Designing an antibody Fv against a Nocardioides winged helix-turn-helix protein

This site on a winged helix-turn-helix domain-containing protein from Nocardioides posed a problem of mixed charge. Acidic side chains lay among arginines, so a binder residue that paired with one neighbour could repel another, while a tryptophan and a histidine offered rings to pack against.

Target sequence: MWEVQDVRLDPSTRRVWRGADEVVLSRKEFDLVHALISRAGEIVTRDELMRDVWHTSFWSSSKTIDVHLGWVRRKLGDDTRRPTLITTIRGRGLRFEVSAPVHGRASV

Starting Fv: VH: QVQLQQSGAELVKPGASVKISCKASGVTFTDHSINWVKQRPGKGLEWIGQIDPIDDRTNYNGKFKGKATLTADKSSSTAYMQLSSLSSEDSAVYFCARSPVSLGSGIFDYWGQGTSVTVSS VL: DIQMTQTTSSLSASLGDRVTISCRASQDIYNKLNWYQQKPDGTVKLLIYYASDLQSGVPSRFSGSGSGTDYSLTISNLEQEDIATYFCQQRYSRPRTFGGGTKLEIK

Backbone model:
Amino acid sequence: MWEVQDVRLDPSTRRVWRGADEVVLSRKEFDLVHALISRAGEIVTRDELMRDVWHTSFWSSSKTIDVHLGWVRRKLGDDTRRPTLITTIRGRGLRFEVSAPVHGRASV
Amino acid sequence: QVQLQQSGAELVKPGASVKISCKASGVTFTDHSINWVKQRPGKGLEWIGQIDPIDDRTNYNGKFKGKATLTADKSSSTAYMQLSSLSSEDSAVYFCARSPVSLGSGIFDYWGQGTSVTVSS
Amino acid sequence: DIQMTQTTSSLSASLGDRVTISCRASQDIYNKLNWYQQKPDGTVKLLIYYASDLQSGVPSRFSGSGSGTDYSLTISNLEQEDIATYFCQQRYSRPRTFGGGTKLEIK
């Protein structure tokens, strides 16, 4: 069982929650969240995501990752413009955030 | 060629601190994290923690929080581990190892030669 | 923490033998398993990552297998240079954890 912020993910039952609400993910969406949350706070490369989720070491485009990320963000209630759960680290990969980032505030 | 060169053996007294260096060459220092591993005689390997030199972000094994402090100096391509409040249980060989972003976190493809730390009264 | 267990601490074999070293995780690690070789002089080298992927420059007589909680390193056609201690390591979660090691000796 993984728990980061208010997301819980159980790999053995393939169930996911955001807060109190269970969220129904497709097979690929679940595998994407699982790959990211199990390495929360670390950058996961697009090569590793293609291997973990799509089971391939040879790919010409990782656009399918971005499509699935969009669906995941919507289903988890993450903001696509100012995400608090899963961020894109340009030129590197994706990261499941350990804590919500501050949105343009100077207070922290 | 990728090479991690560690500082030499240390003989120190209980209660003191020691700082071990790990200089990377043959690679862009910010393309990987530096990890530290402890090996005591007759014991296995223990992961101490990692530092990402691009932003100095660290992750520690909870067992070593308060014992180990990881830092990095990009200008010299050198990572450091400081061990504080040394006791006999800290006598070990300490390795640095790199984990390149391209392979994935937690894969240690090159290791330093090890630094022996002996804590003696 | 995920416990990694290598039940065989020491193993004796003859040159040319096929040797298998086992590693068990306390939970599923989803093939996030590496194998390392530590030579008698203390030097450490990555052999296998992602359970079965051979690191560049490692002889093809080394292979990795397994899934779930059970993993193995196989050395075919054992050579004198293979005298070493072999460690498995999981990278599924933090802290990273290692097996206790299996020391391989030549008869």
């Amino acid at each position: 069982m993984w728990e980061v912020q208010d997301v819980r993910l159980d790999p053995s039952t393939r169930r996911v929650w955001r807060g109190a609400d269970e969220v129904v993910l497709s097979r690929k969406e679940f595998d994407l969240v699982h790959a990211l949350i199990s390495r929360a706070g670390e950058i996961v490369t697009r090569d590793e995501l293609m291997r973990d989720v799509w089971h391939t070491s040879f790919w010409s485009s990782s656009k399918t990752i971005d499509v699935h990320l969009g669906w995941v963000r919507r289903k988890l209630g993450d903001d696509t413009r100012r995400p608090t759960l899963i961020t894109t680290i340009r030129g590197r990969g994706l990261r499941f955030e350990v804590s919500a980032p501050v949105h343009g505030r100077a207070s922290v | 060629q990728v090479q991690l060169q560690q500082s030499g053996a240390e003989l120190v007294k209980p209660g003191a601190s020691v700082k071990i260096s790990c200089k990377a060459s043959g690679v862009t220092f910010t393309d990987h994290s530096i990890n530290w591993v402890k090996q005591r005689p007759g014991k296995g390997l223990e992961w101490i923690g990692q530092i990402d030199p691009i932003d100095d972000r660290t992750n520690y094994n909870g067992k070593f929080k308060g014992k180990a402090t990881l830092t990095a100096d990009k200008s010299s391509s050198t990572a450091y581990m400081q061990l504080s409040s040394l006791s006999s249980e800290d006598s070990a060989v300490y390795f640095c190892a790199r984990s390149p972003v391209s392979l994935g976190s937690g894969i240690f493809d090159y290791w330093g030669q090890g630094t022996s730390v002996t804590v003696s009264s | 923490d995920i416990q990694m267990t290598q039940t065989t601490s020491s193993l004796s074999a003859s040159l040319g033998d096929r040797v298998t070293i086992s590693c068990r995780a306390s939970q599923d690690i989803y093939n996030k398993l590496n194998w390392y070789q530590q030579k008698p002089d203390g030097t450490v080298k990555l052999l296998i990552y992602y359970a079965s992927d051979l690191q560049s420059g490692v002889p093809s007589r080394f292979s990795g297998s397994g899934s779930g909680t059970d993993y193995s390193l196989t050395i075919s056609n054992l050579e004198q240079e293979d005298i070493a201690t072999y460690f498995c390591q999981q990278r599924y979660s933090r802290p990273r954890t290692f097996g206790g090691g299996t020391k391989l000796e030549i008869k």

H: and L: mark the binder's heavy and light chains, numbered sequentially rather than by an antibody scheme. Unprefixed residues belong to the target. All structures and outcomes here were computed, and it would take experiments to confirm them. Each trial was made from and compared with the baseline, the best design up to that point, which at first was the starting Fv.

The first trial, L:Y30->E, was predicted to diminish binding sharply. This CDR-L1 tyrosine had rested against P11 and H34. With glutamate the complex could not be modelled reliably, so there were no new contacts to inspect. Placing a charge where a ring had packed may have been costly.

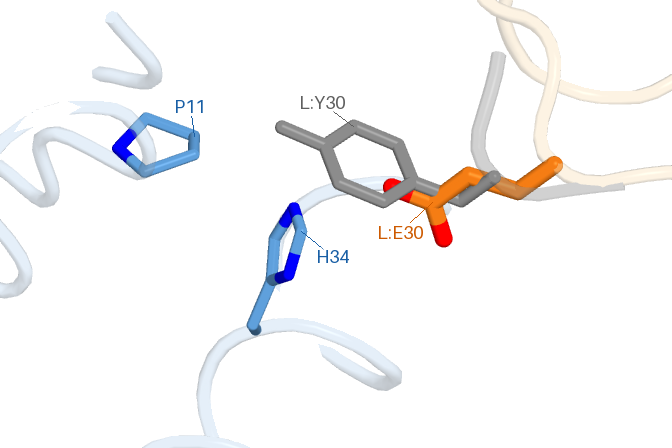
L:Y30->E beside P11 and H34, with the old side chain in gray, the new one in orange and target residues in blue. Dashes in these pictures mark polar contacts in a single prediction; a bond that most other predictions lack is treated as absent in the text.

L:S93->A, in CDR-L3, was predicted to be neutral. Serine and alanine both packed against W2, which suggested that the hydroxyl contributed little and a methyl group could do the same job. The starting Fv remained the baseline.

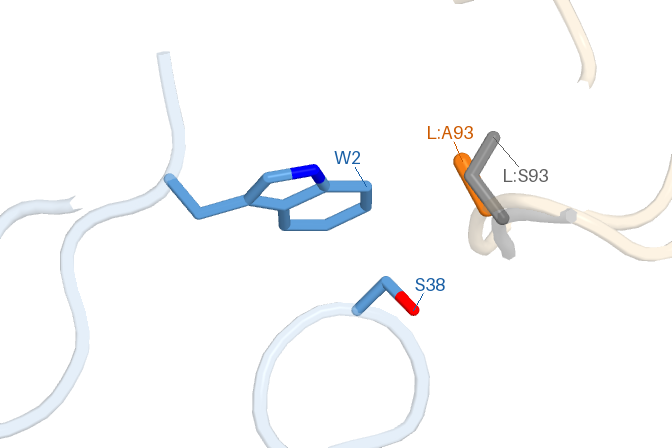
L:S93->A with target residues W2 and S38.

For L:R91->N, also in CDR-L3, the predicted effect was positive. Arginine had formed a salt bridge with E48 but sat close to the like charge of R39. Asparagine gave up the bridge and hydrogen bonded to R39 through its own backbone. Elsewhere, H:Q50 gained packing against E42, H:I54 against R92, and H:D55 paired with R95, while H:R57 lost its bond to the G41 backbone and L:Y30 left P11. Relief of repulsion may have let the Fv settle differently. This variant became the baseline.

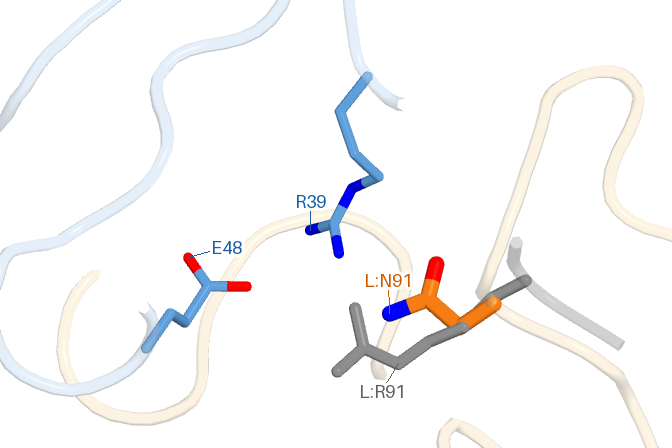
L:R91->N with target residues R39 and E48.

H:T30->Q/H:R57->Y underperformed in silico. In CDR-H1, threonine had only grazed R92, whereas glutamine bonded to it through the binder's backbone. In CDR-H2, arginine had packed against R95 despite their shared charge and formed a salt bridge with E97; tyrosine lay against G41 and R95 without that bridge. New backbone hydrogen bonds from H:S105 to E48 and L:Y92 to S38 did not rescue the pair, and neither substitution could be blamed individually.

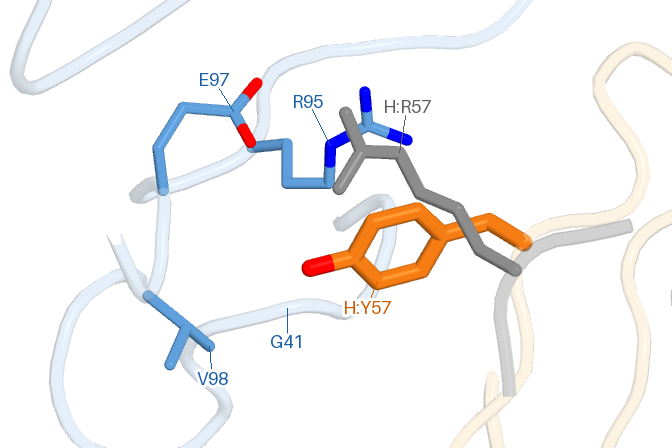
H:R57->Y among target residues G41, R95, E97 and V98.

L:Y92->I was expected to hurt binding. This CDR-L3 tyrosine had hydrogen bonded to W2 and H34 while packing against both and against S38. Isoleucine made only glancing contact with W2, S38 and R39, and H:R57 lost its packing on R95. A short, branched hydrocarbon apparently could not replace a broad ring with a polar tip.

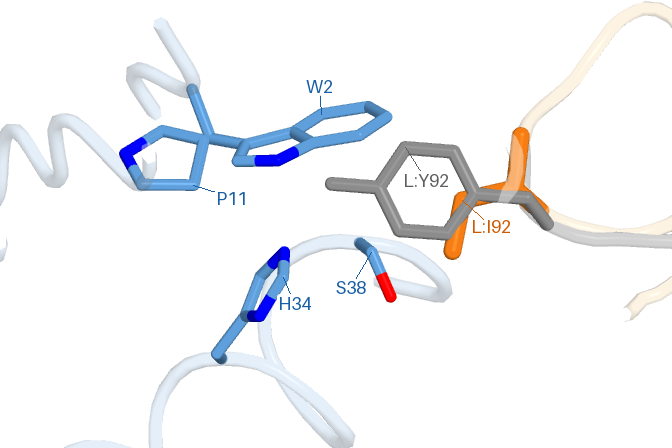
L:Y92->I with target residues W2, P11, H34 and S38.

The predicted effect of L:N91->S was negative. The backbone hydrogen bond to R39 disappeared, and serine found no lasting contact. H:V101 shifted from R92 to T45, H:N59 lost its bond to the G41 backbone, and the H:S105 backbone gained one to E48. Since serine is also uncharged, charge removal seemed an incomplete account of asparagine's advantage; its shape may have helped position the loop. Asparagine stayed.

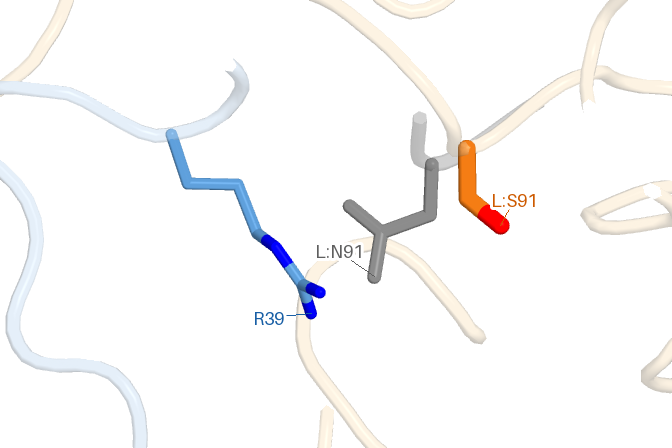
L:N91->S beside target residue R39.

H:T30->D/L:Y49->N was predicted to leave binding about unchanged and was not adopted. H:D30 only brushed R92, and the framework residue L:N49 only brushed R51, just as their predecessors had. The added acid thus found no salt bridge. The H:D55 bridge to R95, the H:R57 bridge to E97 and H:Q50 packing on E42 all vanished, so the contacts did not readily explain the neutral result.

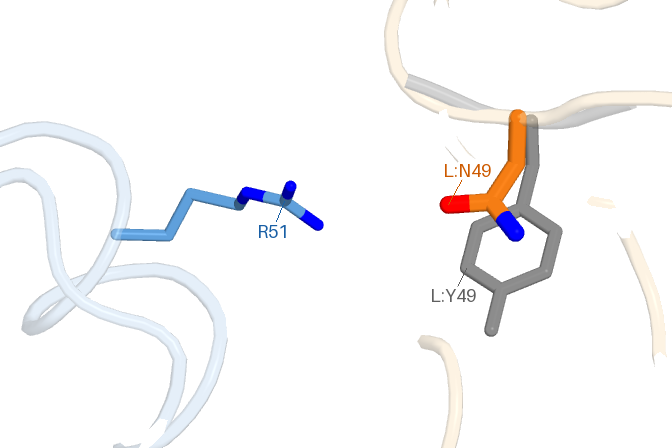
L:Y49->N beside target residue R51.

L:R96->K, in CDR-L3, was predicted to boost binding. Both residues formed a salt bridge with E42 and lay near the positive R39, and the visible difference was a new hydrogen bond from the L:Y92 backbone to S38. Lysine's smaller charged group may have let the loop fit better while preserving the pairing, although its own contacts did not show why. The substitution joined L:N91 in the baseline.

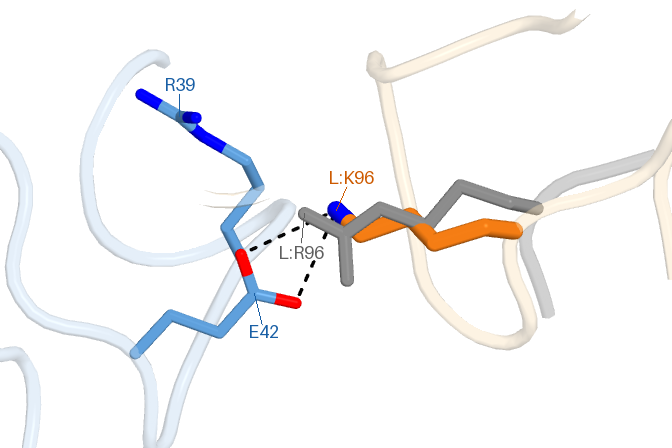
L:R96->K with target residues R39 and E42.

H:R57->N came out neutral in silico. Asparagine surrendered the E97 salt bridge but removed the repulsion with R95, still packed against that residue and hydrogen bonded to the G41 backbone. H:I54 also gained contact with I89, and L:K96 no longer sat close to R39. Gains and losses plausibly cancelled, and arginine was retained.

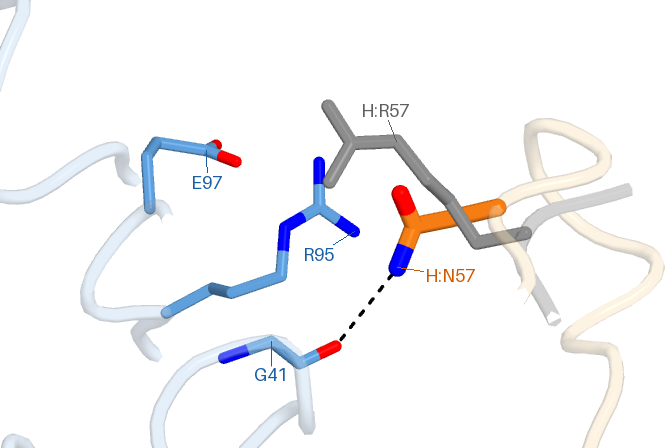
H:R57->N with target residues G41, R95 and E97.

H:R57->V was expected neither to help nor to hurt. Valine merely skimmed G41 and R95, while H:I54 picked up I89 and the H:S105 backbone bonded to E48. That so little contact could replace arginine suggested that its attraction to E97 was largely offset by its proximity to R95. The baseline stood.

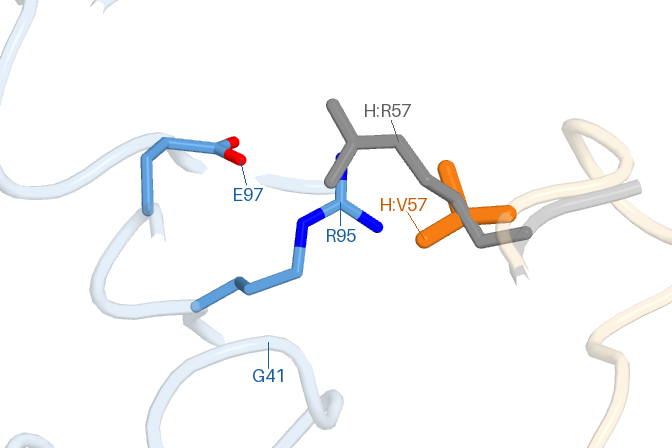
H:R57->V with target residues G41, R95 and E97.

H:R57->D was predicted to be strongly deleterious. Aspartate formed a salt bridge with R95 in place of arginine's packing there and its bridge to E97, an exchange that did not by itself explain so large a loss. Given that asparagine and valine were tolerated, the negative charge was the likely problem, perhaps because E97 and the binder's own H:D55 were nearby. A new salt bridge was no guarantee of a better design.

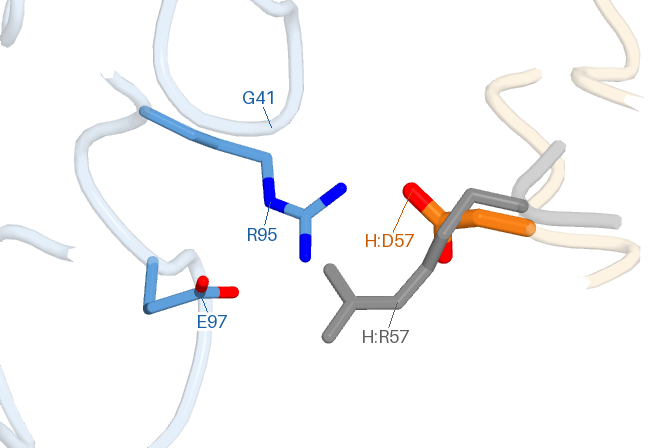
H:R57->D with target residues G41, R95 and E97.

L:K32->L/L:K96->D underperformed by a wide margin in silico. L:K32, in CDR-L1, had paired with the target's D52, and L:K96 with E42. No dependable bound arrangement emerged for the variant. Removing both positive charges and putting an acid where one had faced E42 probably spoiled the electrostatic match, but the trial could not apportion the damage.

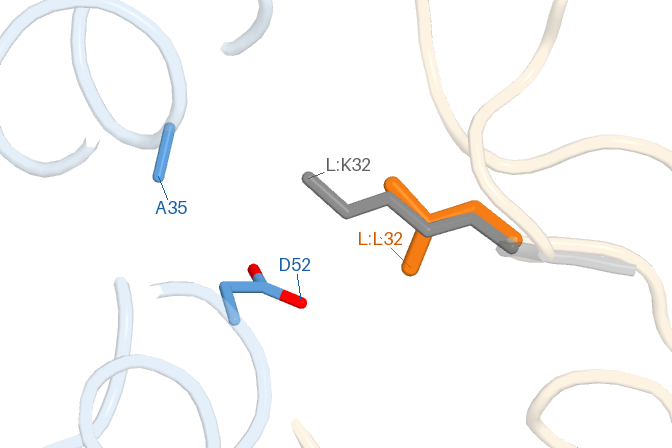
L:K32->L with target residues A35 and D52, the variant overlaid on the earlier design's pose.

For L:Y49->G/L:Y92->L, the predicted effect was strongly negative. Glycine lost the framework tyrosine's faint contact with R51. Leucine kept packing against W2 and S38 and retained the backbone bond to S38, but lost the hydrogen bonds to W2 and H34 along with the H34 packing. Added packing of L:K32 against D52 and L:S93 against S38 evidently did not compensate.

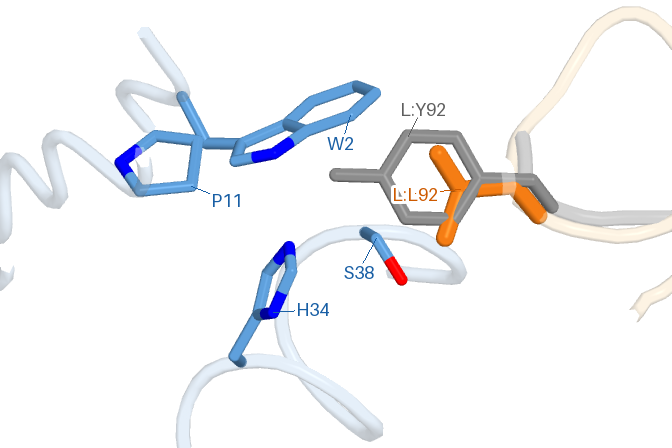
L:Y92->L, from the paired substitution, with W2, P11, H34 and S38.

L:Y92->L alone was predicted to diminish binding, though less than the pair had. Leucine retained only the W2 packing and the backbone bond to S38. As with isoleucine, the result pointed to a need for tyrosine's ring, its hydroxyl or both. The comparison also implied that L:Y49->G had added harm. Because asparagine there had been tolerated in another pair, glycine may have removed support for the neighbouring loop. Both tyrosines stayed.

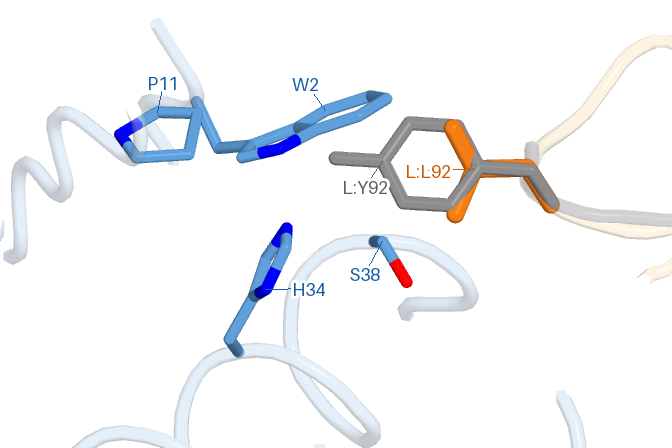
L:Y92->L as a single substitution, with W2, P11, H34 and S38.

H:R57->K/H:L103->Q was expected to hurt. Lysine reproduced arginine's contacts, including the E97 salt bridge and the packing against like-charged R95. In CDR-H3, glutamine lost leucine's marginal contact with E48. Meanwhile H:I54 gained I89, and L:K96 was no longer near R39. These small changes offered no clear explanation, and neither substitution was tested alone or kept.

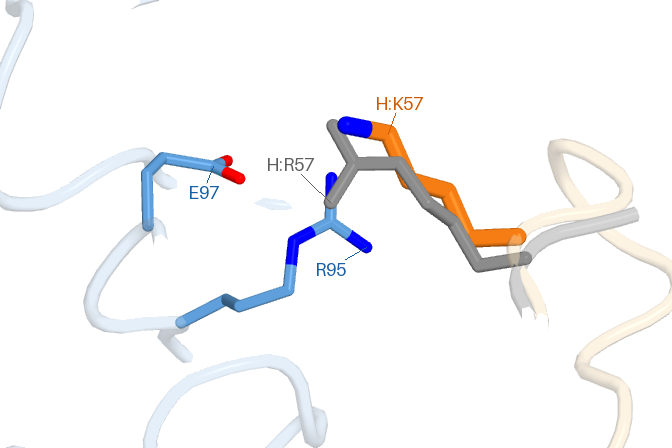
H:R57->K with target residues R95 and E97.

L:R94->T/L:P95->N outperformed the baseline by a large margin in silico. In that baseline, L:R94 had hydrogen bonded to the A40 backbone and packed against E42, without the E42 salt bridge seen in the starting Fv. Threonine kept both contacts, added packing against R39 and formed a backbone-to-backbone hydrogen bond with S38. Neither L:P95 nor L:N95 made steady contact, but replacing proline frees the backbone and could have helped CDR-L3 lie closer to the target. The credit belonged to the pair, and both were carried forward.

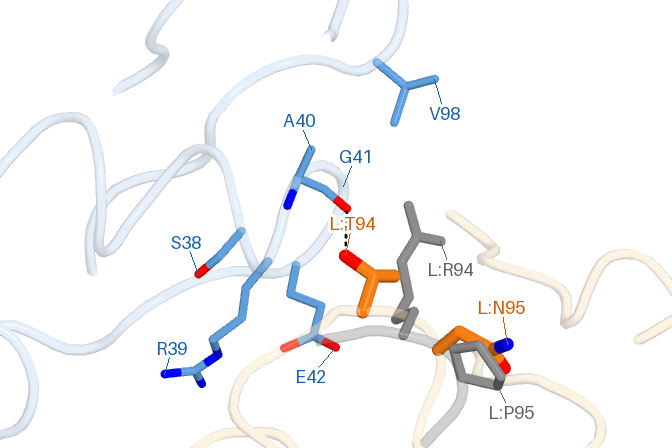
L:R94->T/L:P95->N with target residues S38 through E42 and V98.

L:Y30->L was predicted to be neutral. Tyrosine's packing against H34 dwindled to a light touch with leucine, and H:S105 stopped packing against E42. The ring therefore seemed dispensable in this baseline. Glutamate's earlier penalty may have reflected its charge, although that trial used the starting Fv, where tyrosine also reached P11. Tyrosine was left in place.

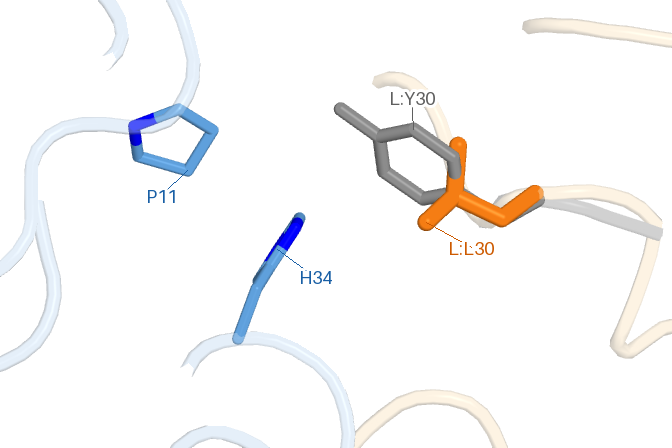
L:Y30->L with target residues P11 and H34.

L:T94->K was predicted to be deleterious. Lysine preserved the backbone bond with S38 and the R39 packing, but lost the hydrogen bond to A40 and the packing against E42, and it formed no salt bridge with that acid. The H:T30 backbone bond to R92 and H:S105 packing on E42 also went. Threonine's compact shape and hydroxyl appeared to suit this target loop better than a long, flexible amine, so it stayed.

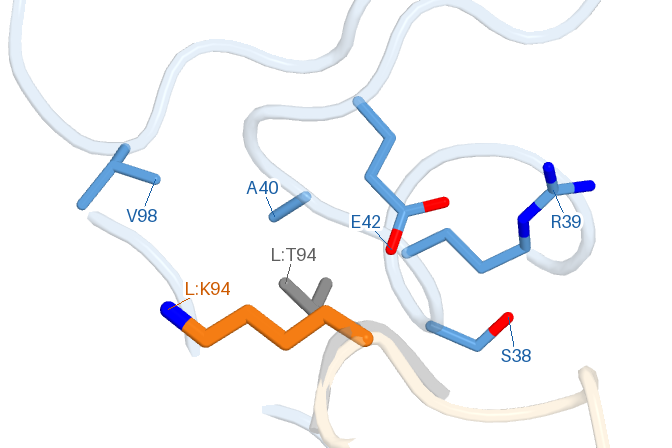
L:T94->K with target residues S38, R39, A40, E42 and V98.

The best design overall carried L:R91->N/L:R94->T/L:P95->N/L:R96->K, all in CDR-L3. It far outperformed the starting Fv in silico, and its interface was modelled with confidence.

Final Fv: VH: QVQLQQSGAELVKPGASVKISCKASGVTFTDHSINWVKQRPGKGLEWIGQIDPIDDRTNYNGKFKGKATLTADKSSSTAYMQLSSLSSEDSAVYFCARSPVSLGSGIFDYWGQGTSVTVSS VL: DIQMTQTTSSLSASLGDRVTISCRASQDIYNKLNWYQQKPDGTVKLLIYYASDLQSGVPSRFSGSGSGTDYSLTISNLEQEDIATYFCQQNYSTNKTFGGGTKLEIK

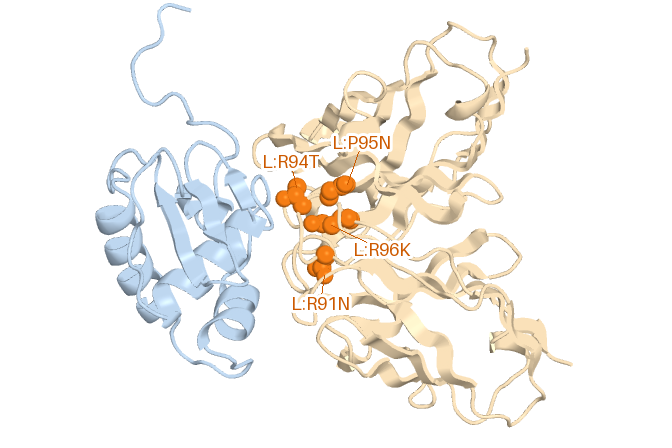
The final complex, with the target in pale blue, the binder in pale orange and side chains that differ from the start as orange spheres.

Taken together, the predictions favored a CDR-L3 fitted closely to the target's S38 to E42 stretch: uncharged L:N91 near R39, aromatic and hydrogen-bonding L:Y92 against W2 and H34, compact L:T94 together with L:N95, and positive L:K96 facing E42. Around that core, the final model paired L:K32 with D52, L:D53 with R51, H:D52 with R92 and H:D55 with R95, though none of those positions was varied alone. There was latitude for alanine at L:S93, leucine at L:Y30, and asparagine or valine at H:R57. The predictions argued against acids at L:Y30 or H:R57, aliphatic replacements for L:Y92, serine at L:N91, lysine at L:T94, probably glycine at L:Y49, and giving up the positive charges of L:K32 and L:K96 together.